Side-chain swaps in an antibody Fv against a Roadblock/LC7 domain-containing protein

The target is a Roadblock/LC7 domain-containing protein from Rhodobacterales: MDITGRLHSLRETTPGCALVAFGDLSTQLVLRSSAAVQVRQEFLDQLCAQAEHGFCLQDALAGWNTPRGEGSAEVIVVTPQETRIYIRRPGAAQDTACDAILCVCDTESSARTLISPAMTLLHDLSEGA

The starting Fv, with VH and VL each numbered sequentially, is: VH: QVQLVQSGAEVKKPGASVKVSCKASGYTFTNHNIHWVRQAPGQGLEWMGYINPNDGDTNYHQNFKDRVTMTRDTSISTAYMELSRLRSDDTAVYYCARNVLFSSSRLIFFPWGQGTTVTVSS VL: DIVMSQSPSSLSASVGDRVTITCKSSQSFLYSDGSRNYVAWYQQKPGKSPKLLIYWNHAFGSGVPDRFSGSGSGTDFTLTISSLQPEDFATYYCQQTSNPATFGQGTKLEIK

Predicted complex (target, then binder):
């Protein structure tokens, strides 16, 4: 099953999930996505940029509090209409450290169910599975 | 592609019943609720209720609760809406529509069936 | 049921015009999980089924052009068409997205 098929499976099995995307934080580009209702490329670009900025902020805060701080695995953004969650694998090799799964869900509880399967997907992609 | 195809137009007399079918394709039928919405001539949209195709559970608007029955047959990916004791003001186009989100309290309808015209006249 | 009141009921406009259709709910609403609601907007042409235009201000139906946008909060919601095109003449419905779903009465957009 290809990346797009894996993203589709995640979205269709996650309650309230409208979008699952795979992106590169270093370029701020979404490479693949699965959406319940089609979204515009401008939104995908915004989503990936927001994810990169969120992780940068969290990494900076961790460095101030912990000298050798470990990066966060997720960023959660709650708006009145939706919850967005951005997921990466902390401590991945530098070449794959910028891979992320970007999701839009109706609630925070729905979004948090994506953490474990998204990390599994990111792991599989880094192993060349 | 995701598609809902409905049964053809019906003409009924007052007091009769009508059963409209809605055949789904292009997605996992049991993952998404099927809603029924009607539109009287020159009027707006009126939500009637839904069925959960996975377990057959239904939720009807109180205005239709004593006259409507929604069922499904998962072996042919088809939902049904039956309206009994028809009146002339039941003349409308009846639509089925799919909620796009799996297991969500938020109702967003895509796609819609093409509609089934039901005419009730003496 | 939450009543959705659309304004105007009909509107006559020319190609190129900026058009605003409003939708007001009879009460503010939250889903049972504490999240806030948003409205969906549908376009319906004569003899056709409704077509989803917008849900959450970034999710658009297939082929929906950039000139369509949605906004609002609380009880007040708007659909805006920034530069009206000939294919936009249709009836527009808002829908509140909780259960039971309710629709505005529609806004018929006609060529002037």
């Amino acid at each position: 099953m290809d990346i797009t098929g894996r993203l589709h499976s995640l979205r269709e099995t996650t309650p309230g999930c409208a979008l699952v995307a795979f992106g590169d934080l270093s370029t701020q580009l979404v490479l693949r996505s699965s959406a319940a209702v089609q979204v515009r490329q401008e939104f995908l670009d915004q989503l990936c940029a927001q994810a990169e900025h969120g992780f940068c902020l969290q990494d900076a805060l961790a460095g101030w509090n912990t000298p050798r701080g470990e990066g966060s695995a997720e960023v959660i953004v709650v708006t009145p209409q939706e919850t967005r969650i951005y997921i990466r694998r902390p401590g991945a090799a530098q070449d794959t450290a910028c891979d992320a799964i970007l999701c839009v869900c109706d609630t925070e509880s729905s979004a948090r169910t994506l953490i474990s399967p998204a990390m599994t997907l990111l792991h599989d992609l880094s192993e060349g599975a | 592609q995701v598609q809902l195809v409905q049964s053809g137009a019906e003409v009924k007399k007052p007091g009769a019943s009508v059963k409209v079918s809605c055949k789904a394709s292009g997605y996992t039928f049991t993952n998404h609720n099927i809603h029924w919405v009607r539109q009287a001539p020159g009027q707006g949209l009126e939500w009637m209720g839904y069925i959960n195709p996975n377990d057959g559970d239904t939720n009807y608007h109180q205005n239709f609760k004593d006259r409507v029955t929604m069922t499904r047959d998962t072996s042919i990916s088809t939902a049904y809406m039956e309206l009994s004791r028809l009146r002339s003001d039941d003349t409308a186009v009846y639509y089925c529509a799919r909620n796009v989100l799996f297991s969500s309290s938020r109702l967003i309808f895509f796609p819609w069936g093409q509609g089934t015209t039901v005419t009730v006249s003496s | 049921d939450i009543v959705m009141s659309q304004s105007p009921s009909s509107l006559s406009a020319s190609v190129g015009d900026r058009v605003t259709i409003t939708c007001k709910s009879s009460q503010s609403f939250l889903y049972s999980d504490g999240s806030r609601n948003y409205v969906a907007w549908y376009q319906q042409k004569p003899g056709k089924s409704p077509k989803l235009l917008i849900y959450w201000n970034h999710a658009f139906g297939s082929g929906v052009p950039d000139r369509f946008s949605g906004s609002g909060s609380g009880t007040d919601f708007t659909l805006t068409i920034s530069s009206l095109q000939p294919e936009d003449f249709a009836t527009y419905y808002c829908q509140q997205t909780s259960n039971p779903a309710t629709f505005g009465q529609g806004t018929k957009l006609e060529i002037k």

All structures and outcomes here come from computational prediction, not from an assay.

Trial 1 combines VH Ser103Asn in CDR-H3 with VL Ala59Phe in CDR-L2, and predicted binding is stronger. VL Ala59 only grazes target Gln38 and Val39, whereas phenylalanine settles against target Ala18, Val37, Val39 and Val104. VH residue 103 rests on target Pro15 before and after. Covering the hydrophobic patch is a plausible source of the gain, although neither swap is tested alone. Both enter the baseline, the leading design on which each new trial is built and against which it is judged.

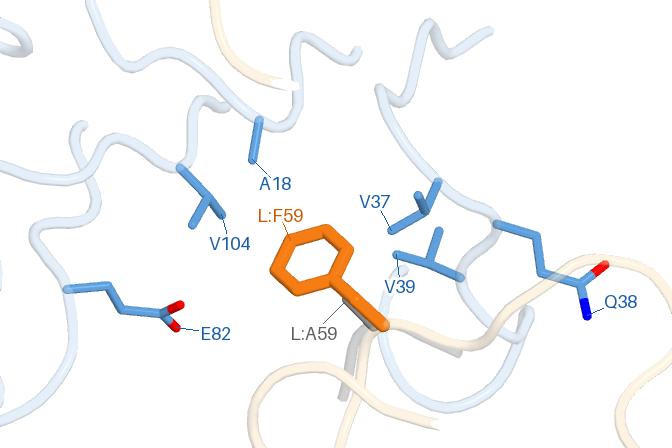
VL Ala59Phe, with the old side chain in gray, the new one in orange, and target residues including Ala18, Val37, Val39 and Val104 in blue. Here and below, any dashes link polar atoms that lie close in one sampled model; a bond that most other predictions lack is treated as absent in the text.

In trial 2, VH Ser104His in CDR-H3 is predicted to be harmful. Histidine keeps serine's hydrogen bond to target Asp106 and adds packing there and on target Gly16. However, VH Phe102 and Arg106 lose hydrogen bonds to the target backbone, and VH Asn103 leaves target Pro15. The ring probably crowds its neighbours out of position, and the swap is dropped.

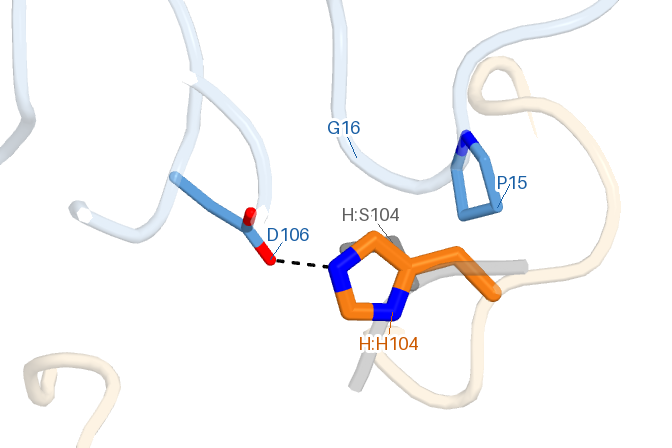
VH Ser104His beside target Pro15, Gly16 and Asp106.

Trial 3, VH Ser104Thr, leaves computed binding about the same. Threonine is also a small hydroxyl-bearing residue and preserves the hydrogen bond to target Asp106, apparently with room for its extra methyl group. The baseline keeps serine.

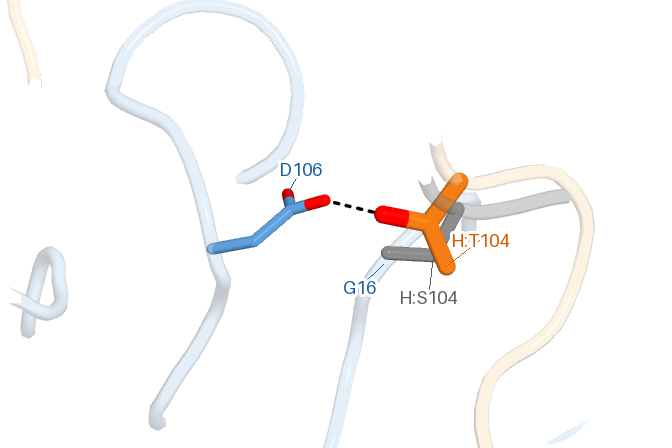
VH Ser104Thr beside target Gly16 and Asp106.

Trial 4 pairs VL Phe60Leu with VL Gly61Pro in CDR-L2, and the modelled interaction gets weaker. Both original residues hydrogen-bond through their backbones to target Gln38, and the phenylalanine lies against target Arg40. Afterwards both bonds are gone, leucine scarcely reaches Arg40, and proline meets target Val37, while VL Phe59 loses target Ala18 and Val37. Proline's rigid backbone, which lacks an amide hydrogen, may distort the loop, but either swap could be responsible. Neither is kept.

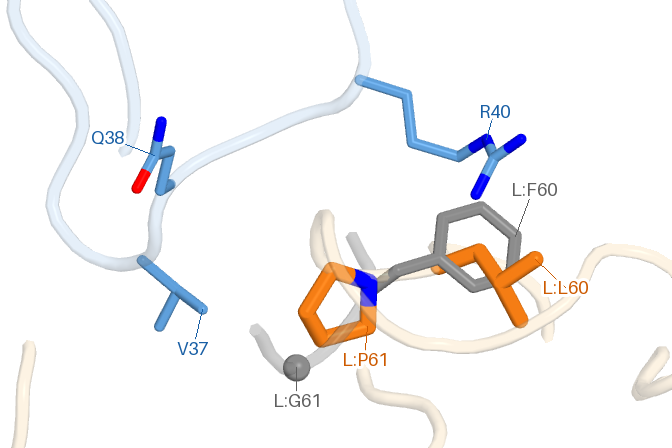
VL Phe60Leu and Gly61Pro near target Val37, Gln38 and Arg40, with the old binder laid onto the new pose.

With VL Phe60Asn alone in trial 5, predicted affinity falls. Asparagine only brushes target Val37 and Gln38, giving up the packing on target Arg40, and VL residues 60 and 61 both lose their backbone bonds to Gln38. An aromatic ring suits arginine's flat, charged end, and that pairing may hold the nearby backbone in place. Phenylalanine remains.

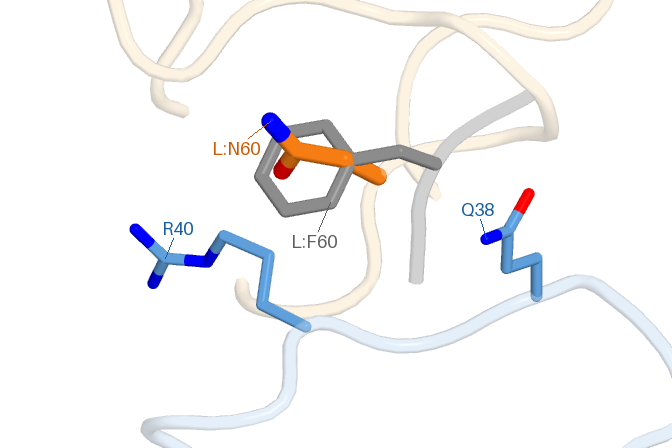
VL Phe60Asn beside target Gln38 and Arg40.

Trial 6, VL Ser35Val in CDR-L1, is predicted to be harmless. Serine makes only glancing contact with target Pro80 and Asp106, while valine leans on target Gln81. Elsewhere, VH His32 loses its hydrogen bond to target Glu12. The exchange brings no net benefit and is not kept.

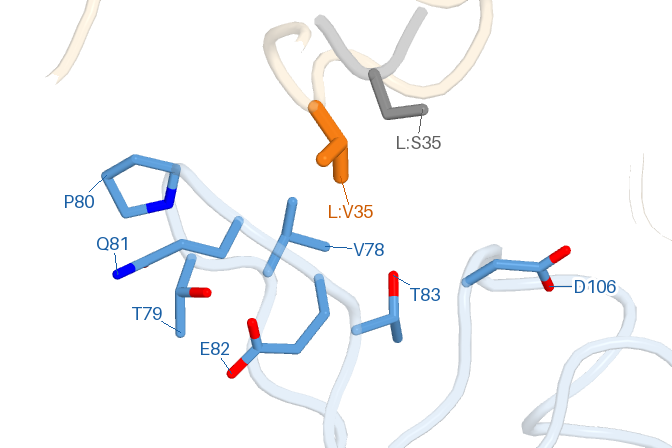
VL Ser35Val near target Pro80, Gln81 and Asp106.

In trial 7, VL Gly61Leu makes computed binding go down. Glycine's backbone bond to target Gln38 disappears, and leucine finds no lasting partner. VL Ser62 picks up a bond to Gln38, but VH Phe110 leaves target Val37 and VH His32 loses target Glu12. As with proline, the loop may miss glycine's small size and backbone freedom. The baseline is unchanged.

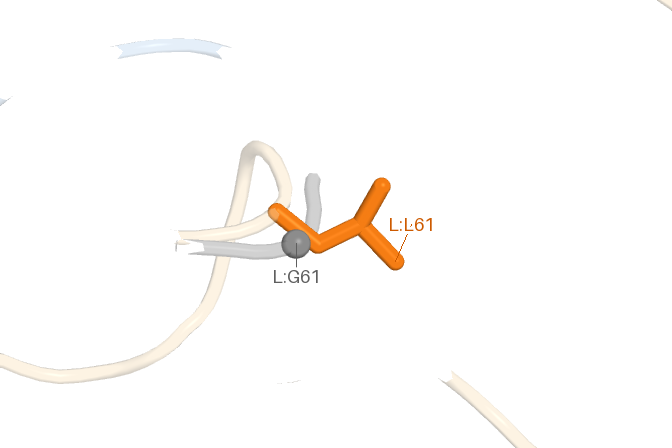
VL Gly61Leu, with no target residue close enough to be drawn.

Trial 8 introduces VH Val100Met in CDR-H3, and predicted affinity holds steady. Valine touches target Ala36, and the longer methionine reaches target Val37 too, while the bond from VH His32 to target Glu12 is lost. Extra hydrophobic reach seems to offer little here, and valine stays.

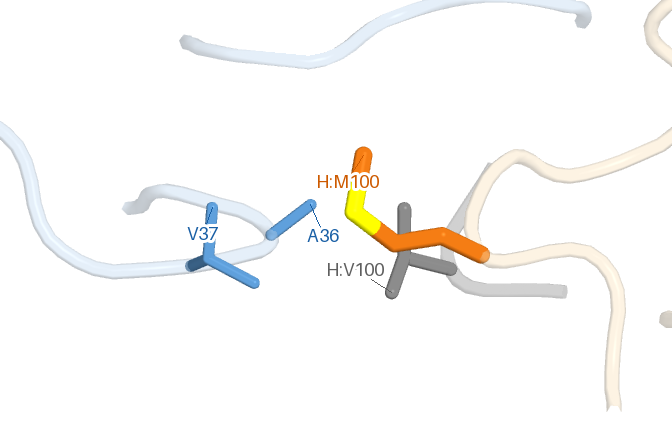
VH Val100Met beside target Ala36 and Val37.

VH Phe102Ile in CDR-H3, trial 9, leaves the modelled interaction essentially unchanged. Phenylalanine lies along target Thr13, Thr14 and Pro15, whereas isoleucine contacts target Glu12 and Pro15. The backbone bond to target Gly16 survives, although VH His32 and Asn103 lose contacts. The ring appears dispensable, but the baseline retains it.

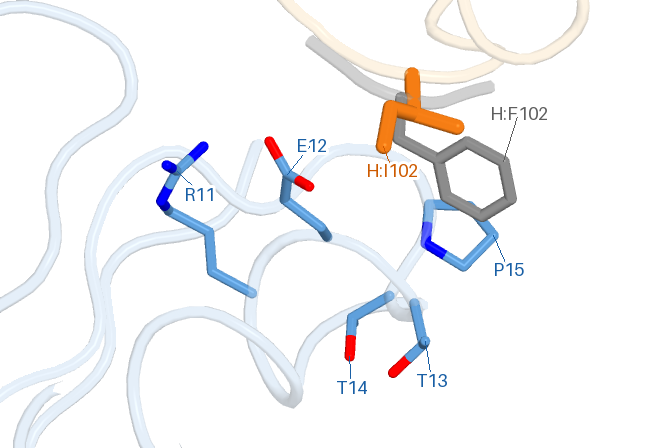
VH Phe102Ile beside target Glu12, Thr13, Thr14 and Pro15.

Trial 10 joins VH Ser104Tyr with VH Arg106His in CDR-H3, and predicted binding is weaker. Tyrosine still hydrogen-bonds to target Asp106 and adds packing there and on target Pro15 and Gly16. Arginine lies against target Asp106 and bonds to its backbone, but the shorter histidine hardly reaches it. As in trial 2, VH Phe102 loses its bond to Gly16 and VH Asn103 leaves Pro15, again suggesting crowding at VH 104, though removing the arginine may also contribute. Both swaps are discarded.

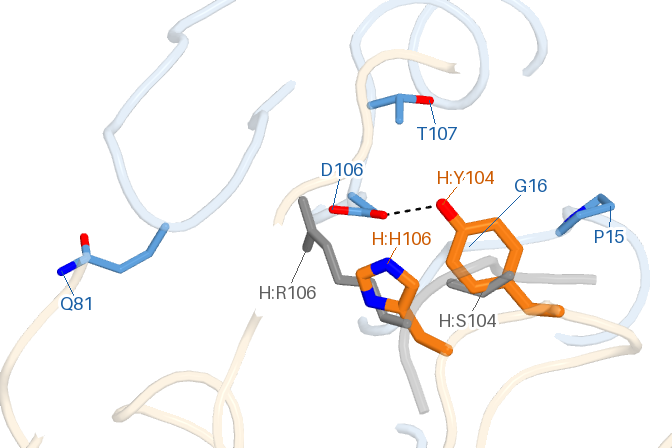
VH Ser104Tyr and Arg106His near target Pro15, Gly16, Gln81, Asp106 and Thr107.

Trial 11 combines VH Phe102Gly with VH Phe110Asp, both in CDR-H3, and computed binding stays level. Glycine makes no stable contact, and aspartate keeps only a trace of phenylalanine's packing on target Val37. VH Leu101 takes over the backbone bond to target Gly16, and VL Val64 gains one to target Gln38. These adjustments may offset the missing rings. Neither swap is carried forward.

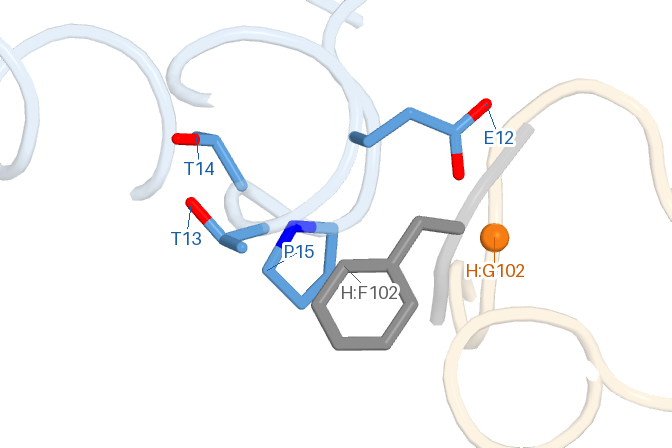
VH Phe102Gly beside target Glu12, Thr13, Thr14 and Pro15.

In trial 12, VL Asp33Asn in CDR-L1 is predicted to be helpful. Aspartate rests on target Thr107, whereas asparagine has no consistent partner, so its own contacts do not explain the gain. Nearby, VL Leu30 comes against target Pro80, and VL Arg36 trades its backbone bond to Pro80 for bonds to target Thr83 and the backbone of target Thr79. VH Arg106 loses its packing on target Asp106. Removing a negative charge near that acidic residue may let the loop settle more favorably. The swap joins the baseline.

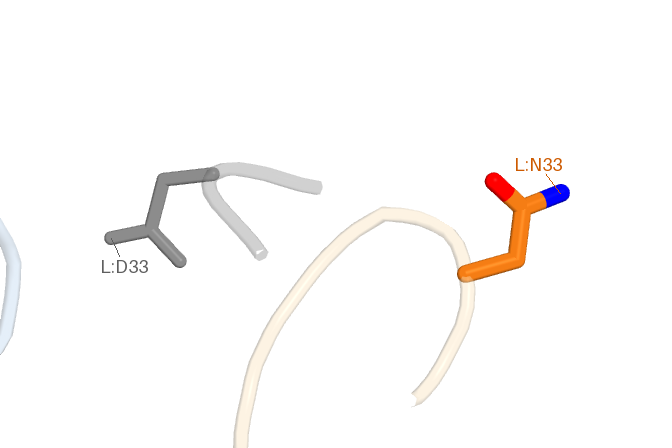
VL Asp33Asn, with the old binder laid onto the new pose and no target residue near enough to be drawn.

Trial 13, VL Asn57Ser in CDR-L2, makes little difference to predicted affinity. Both small polar residues merely skim target Gln81, so there seems little to gain or lose. Asparagine is retained.

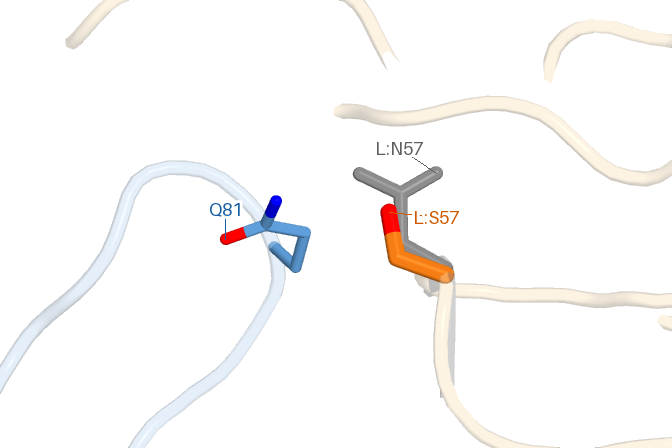
VL Asn57Ser beside target Gln81.

With VH Leu101His in CDR-H3 in trial 14, predicted affinity rises. Leucine sits against target Gly16 and Ala18, and histidine keeps both while adding target Cys17. VH Arg106 also regains its packing on target Asp106. A flat, partly polar ring may fit this stretch of small residues better than a branched aliphatic chain does. Histidine becomes part of the baseline.

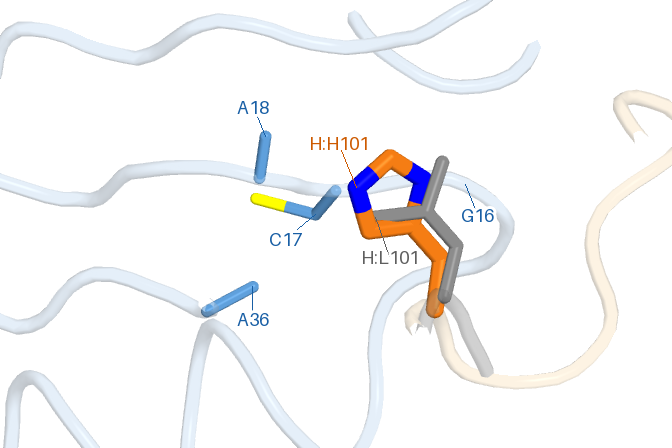
VH Leu101His beside target Gly16, Cys17, Ala18 and Ala36.

Trial 15 repeats VL Asn57Ser on the new baseline, and the swap is again predicted to be harmless. This time serine replaces asparagine's faint contact with backbone and side-chain hydrogen bonds to target Gln81, while VL Arg36 loses its packing on target Pro80. The changes may cancel, or the new bonds may simply replace bonds to water. The swap is not adopted.

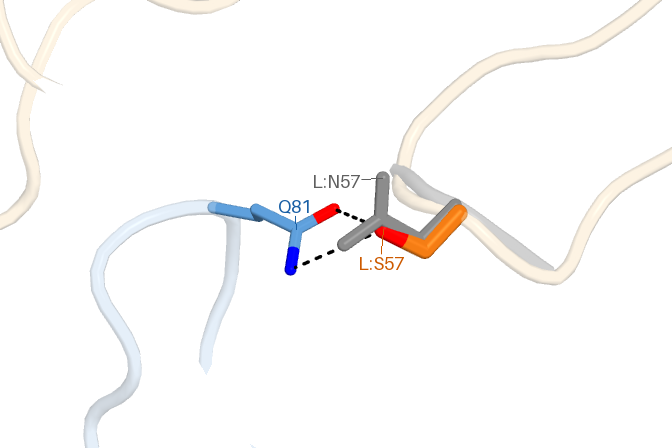
VL Asn57Ser with target Gln81.

Trial 16 couples VH Ser104Leu with VL Trp56Phe in CDR-L2, and computed binding goes down sharply. In the baseline, the tryptophan spans target Ala18, Gln81, Glu82, Val104, Cys105 and Asp106 and hydrogen-bonds to the backbone of Gln81, while the serine bonds to Asp106. The variant cannot be placed reliably on the target, so its contacts are unknown. Neither new side chain can donate a hydrogen bond, phenylalanine covers less surface, and leucine adds bulk at a seemingly tight position. Either swap or both could cause the loss, and neither is kept.

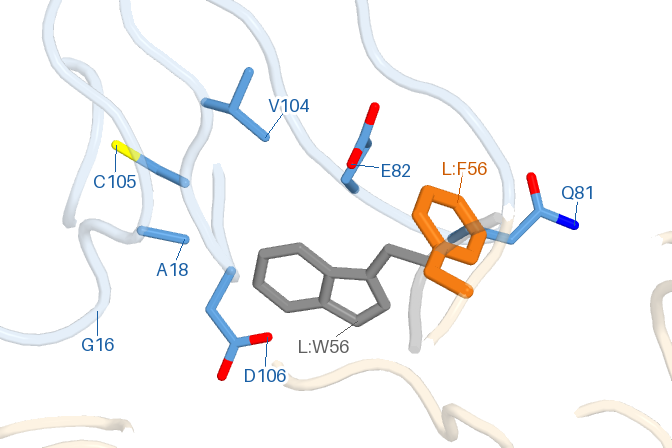
VL Trp56Phe among target residues including Ala18, Gln81, Glu82, Val104 and Asp106.

In trial 17, VH Phe110Asp alone makes the modelled interaction far weaker. Phenylalanine covers target Val37, which aspartate only grazes. VH Asn103 also leaves target Pro15, VH Arg106 loses its bond to the backbone of target Asp106, and VL Phe59 parts from target Phe43. A short, charged side chain is probably a poor partner for valine. Yet the same swap is tolerated in trial 11, alongside VH Phe102Gly and on an earlier baseline, so its cost appears to depend on its surroundings. Phenylalanine stays.

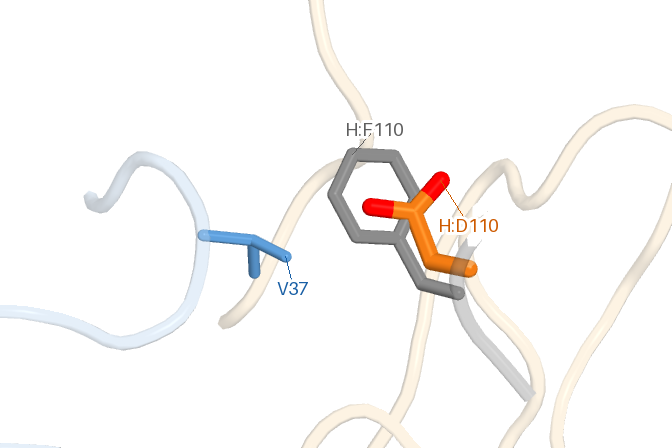
VH Phe110Asp beside target Val37.

The best design overall is that of trial 14, carrying VH Leu101His, VH Ser103Asn, VL Asp33Asn and VL Ala59Phe. Its interface is modelled with confidence, and its predicted binding is far stronger than that of the starting Fv.

Its sequence is: VH: QVQLVQSGAEVKKPGASVKVSCKASGYTFTNHNIHWVRQAPGQGLEWMGYINPNDGDTNYHQNFKDRVTMTRDTSISTAYMELSRLRSDDTAVYYCARNVHFNSSRLIFFPWGQGTTVTVSS VL: DIVMSQSPSSLSASVGDRVTITCKSSQSFLYSNGSRNYVAWYQQKPGKSPKLLIYWNHFFGSGVPDRFSGSGSGTDFTLTISSLQPEDFATYYCQQTSNPATFGQGTKLEIK

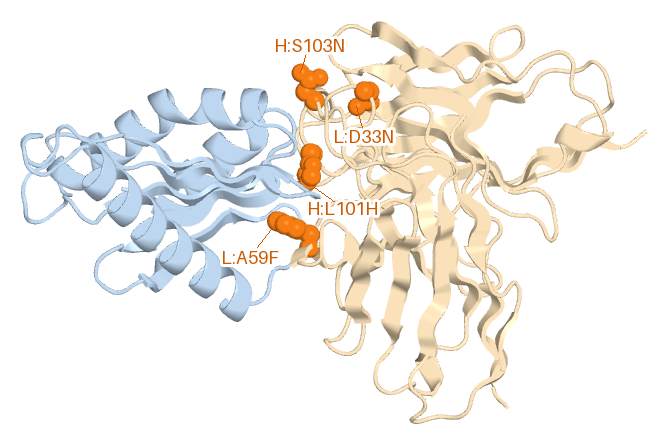
The whole final complex, with the target in pale blue, the binder in pale orange, and the side chains that differ from the start as orange spheres.

Against this target, the predictions favor an interface carried by CDR-L2 and CDR-H3. In VL, they favor three aromatic residues: Trp56 between target Ala18, Gln81 and Asp106, Phe59 on the hydrophobic patch around target Val37, Val39 and Val104, and Phe60 against target Arg40. The evidence for the first two comes only from paired swaps. Glycine is preferred at VL 61, where the backbone bonds to target Gln38, and neutral asparagine over aspartate at VL 33.

In VH, the predictions favor histidine at 101 along target Gly16 to Ala18, a small hydroxyl side chain at 104 for target Asp106, and phenylalanine at 110 over target Val37. VH Arg106 may also be worth keeping, though it is never changed alone. VH 100 and 102 and VL 35 and 57 tolerate the alternatives tried. The changes predicted to be best avoided are bulk at VH 104 or VL 61, smaller replacements for the CDR-L2 aromatics and, in the final setting, aspartate at VH 110.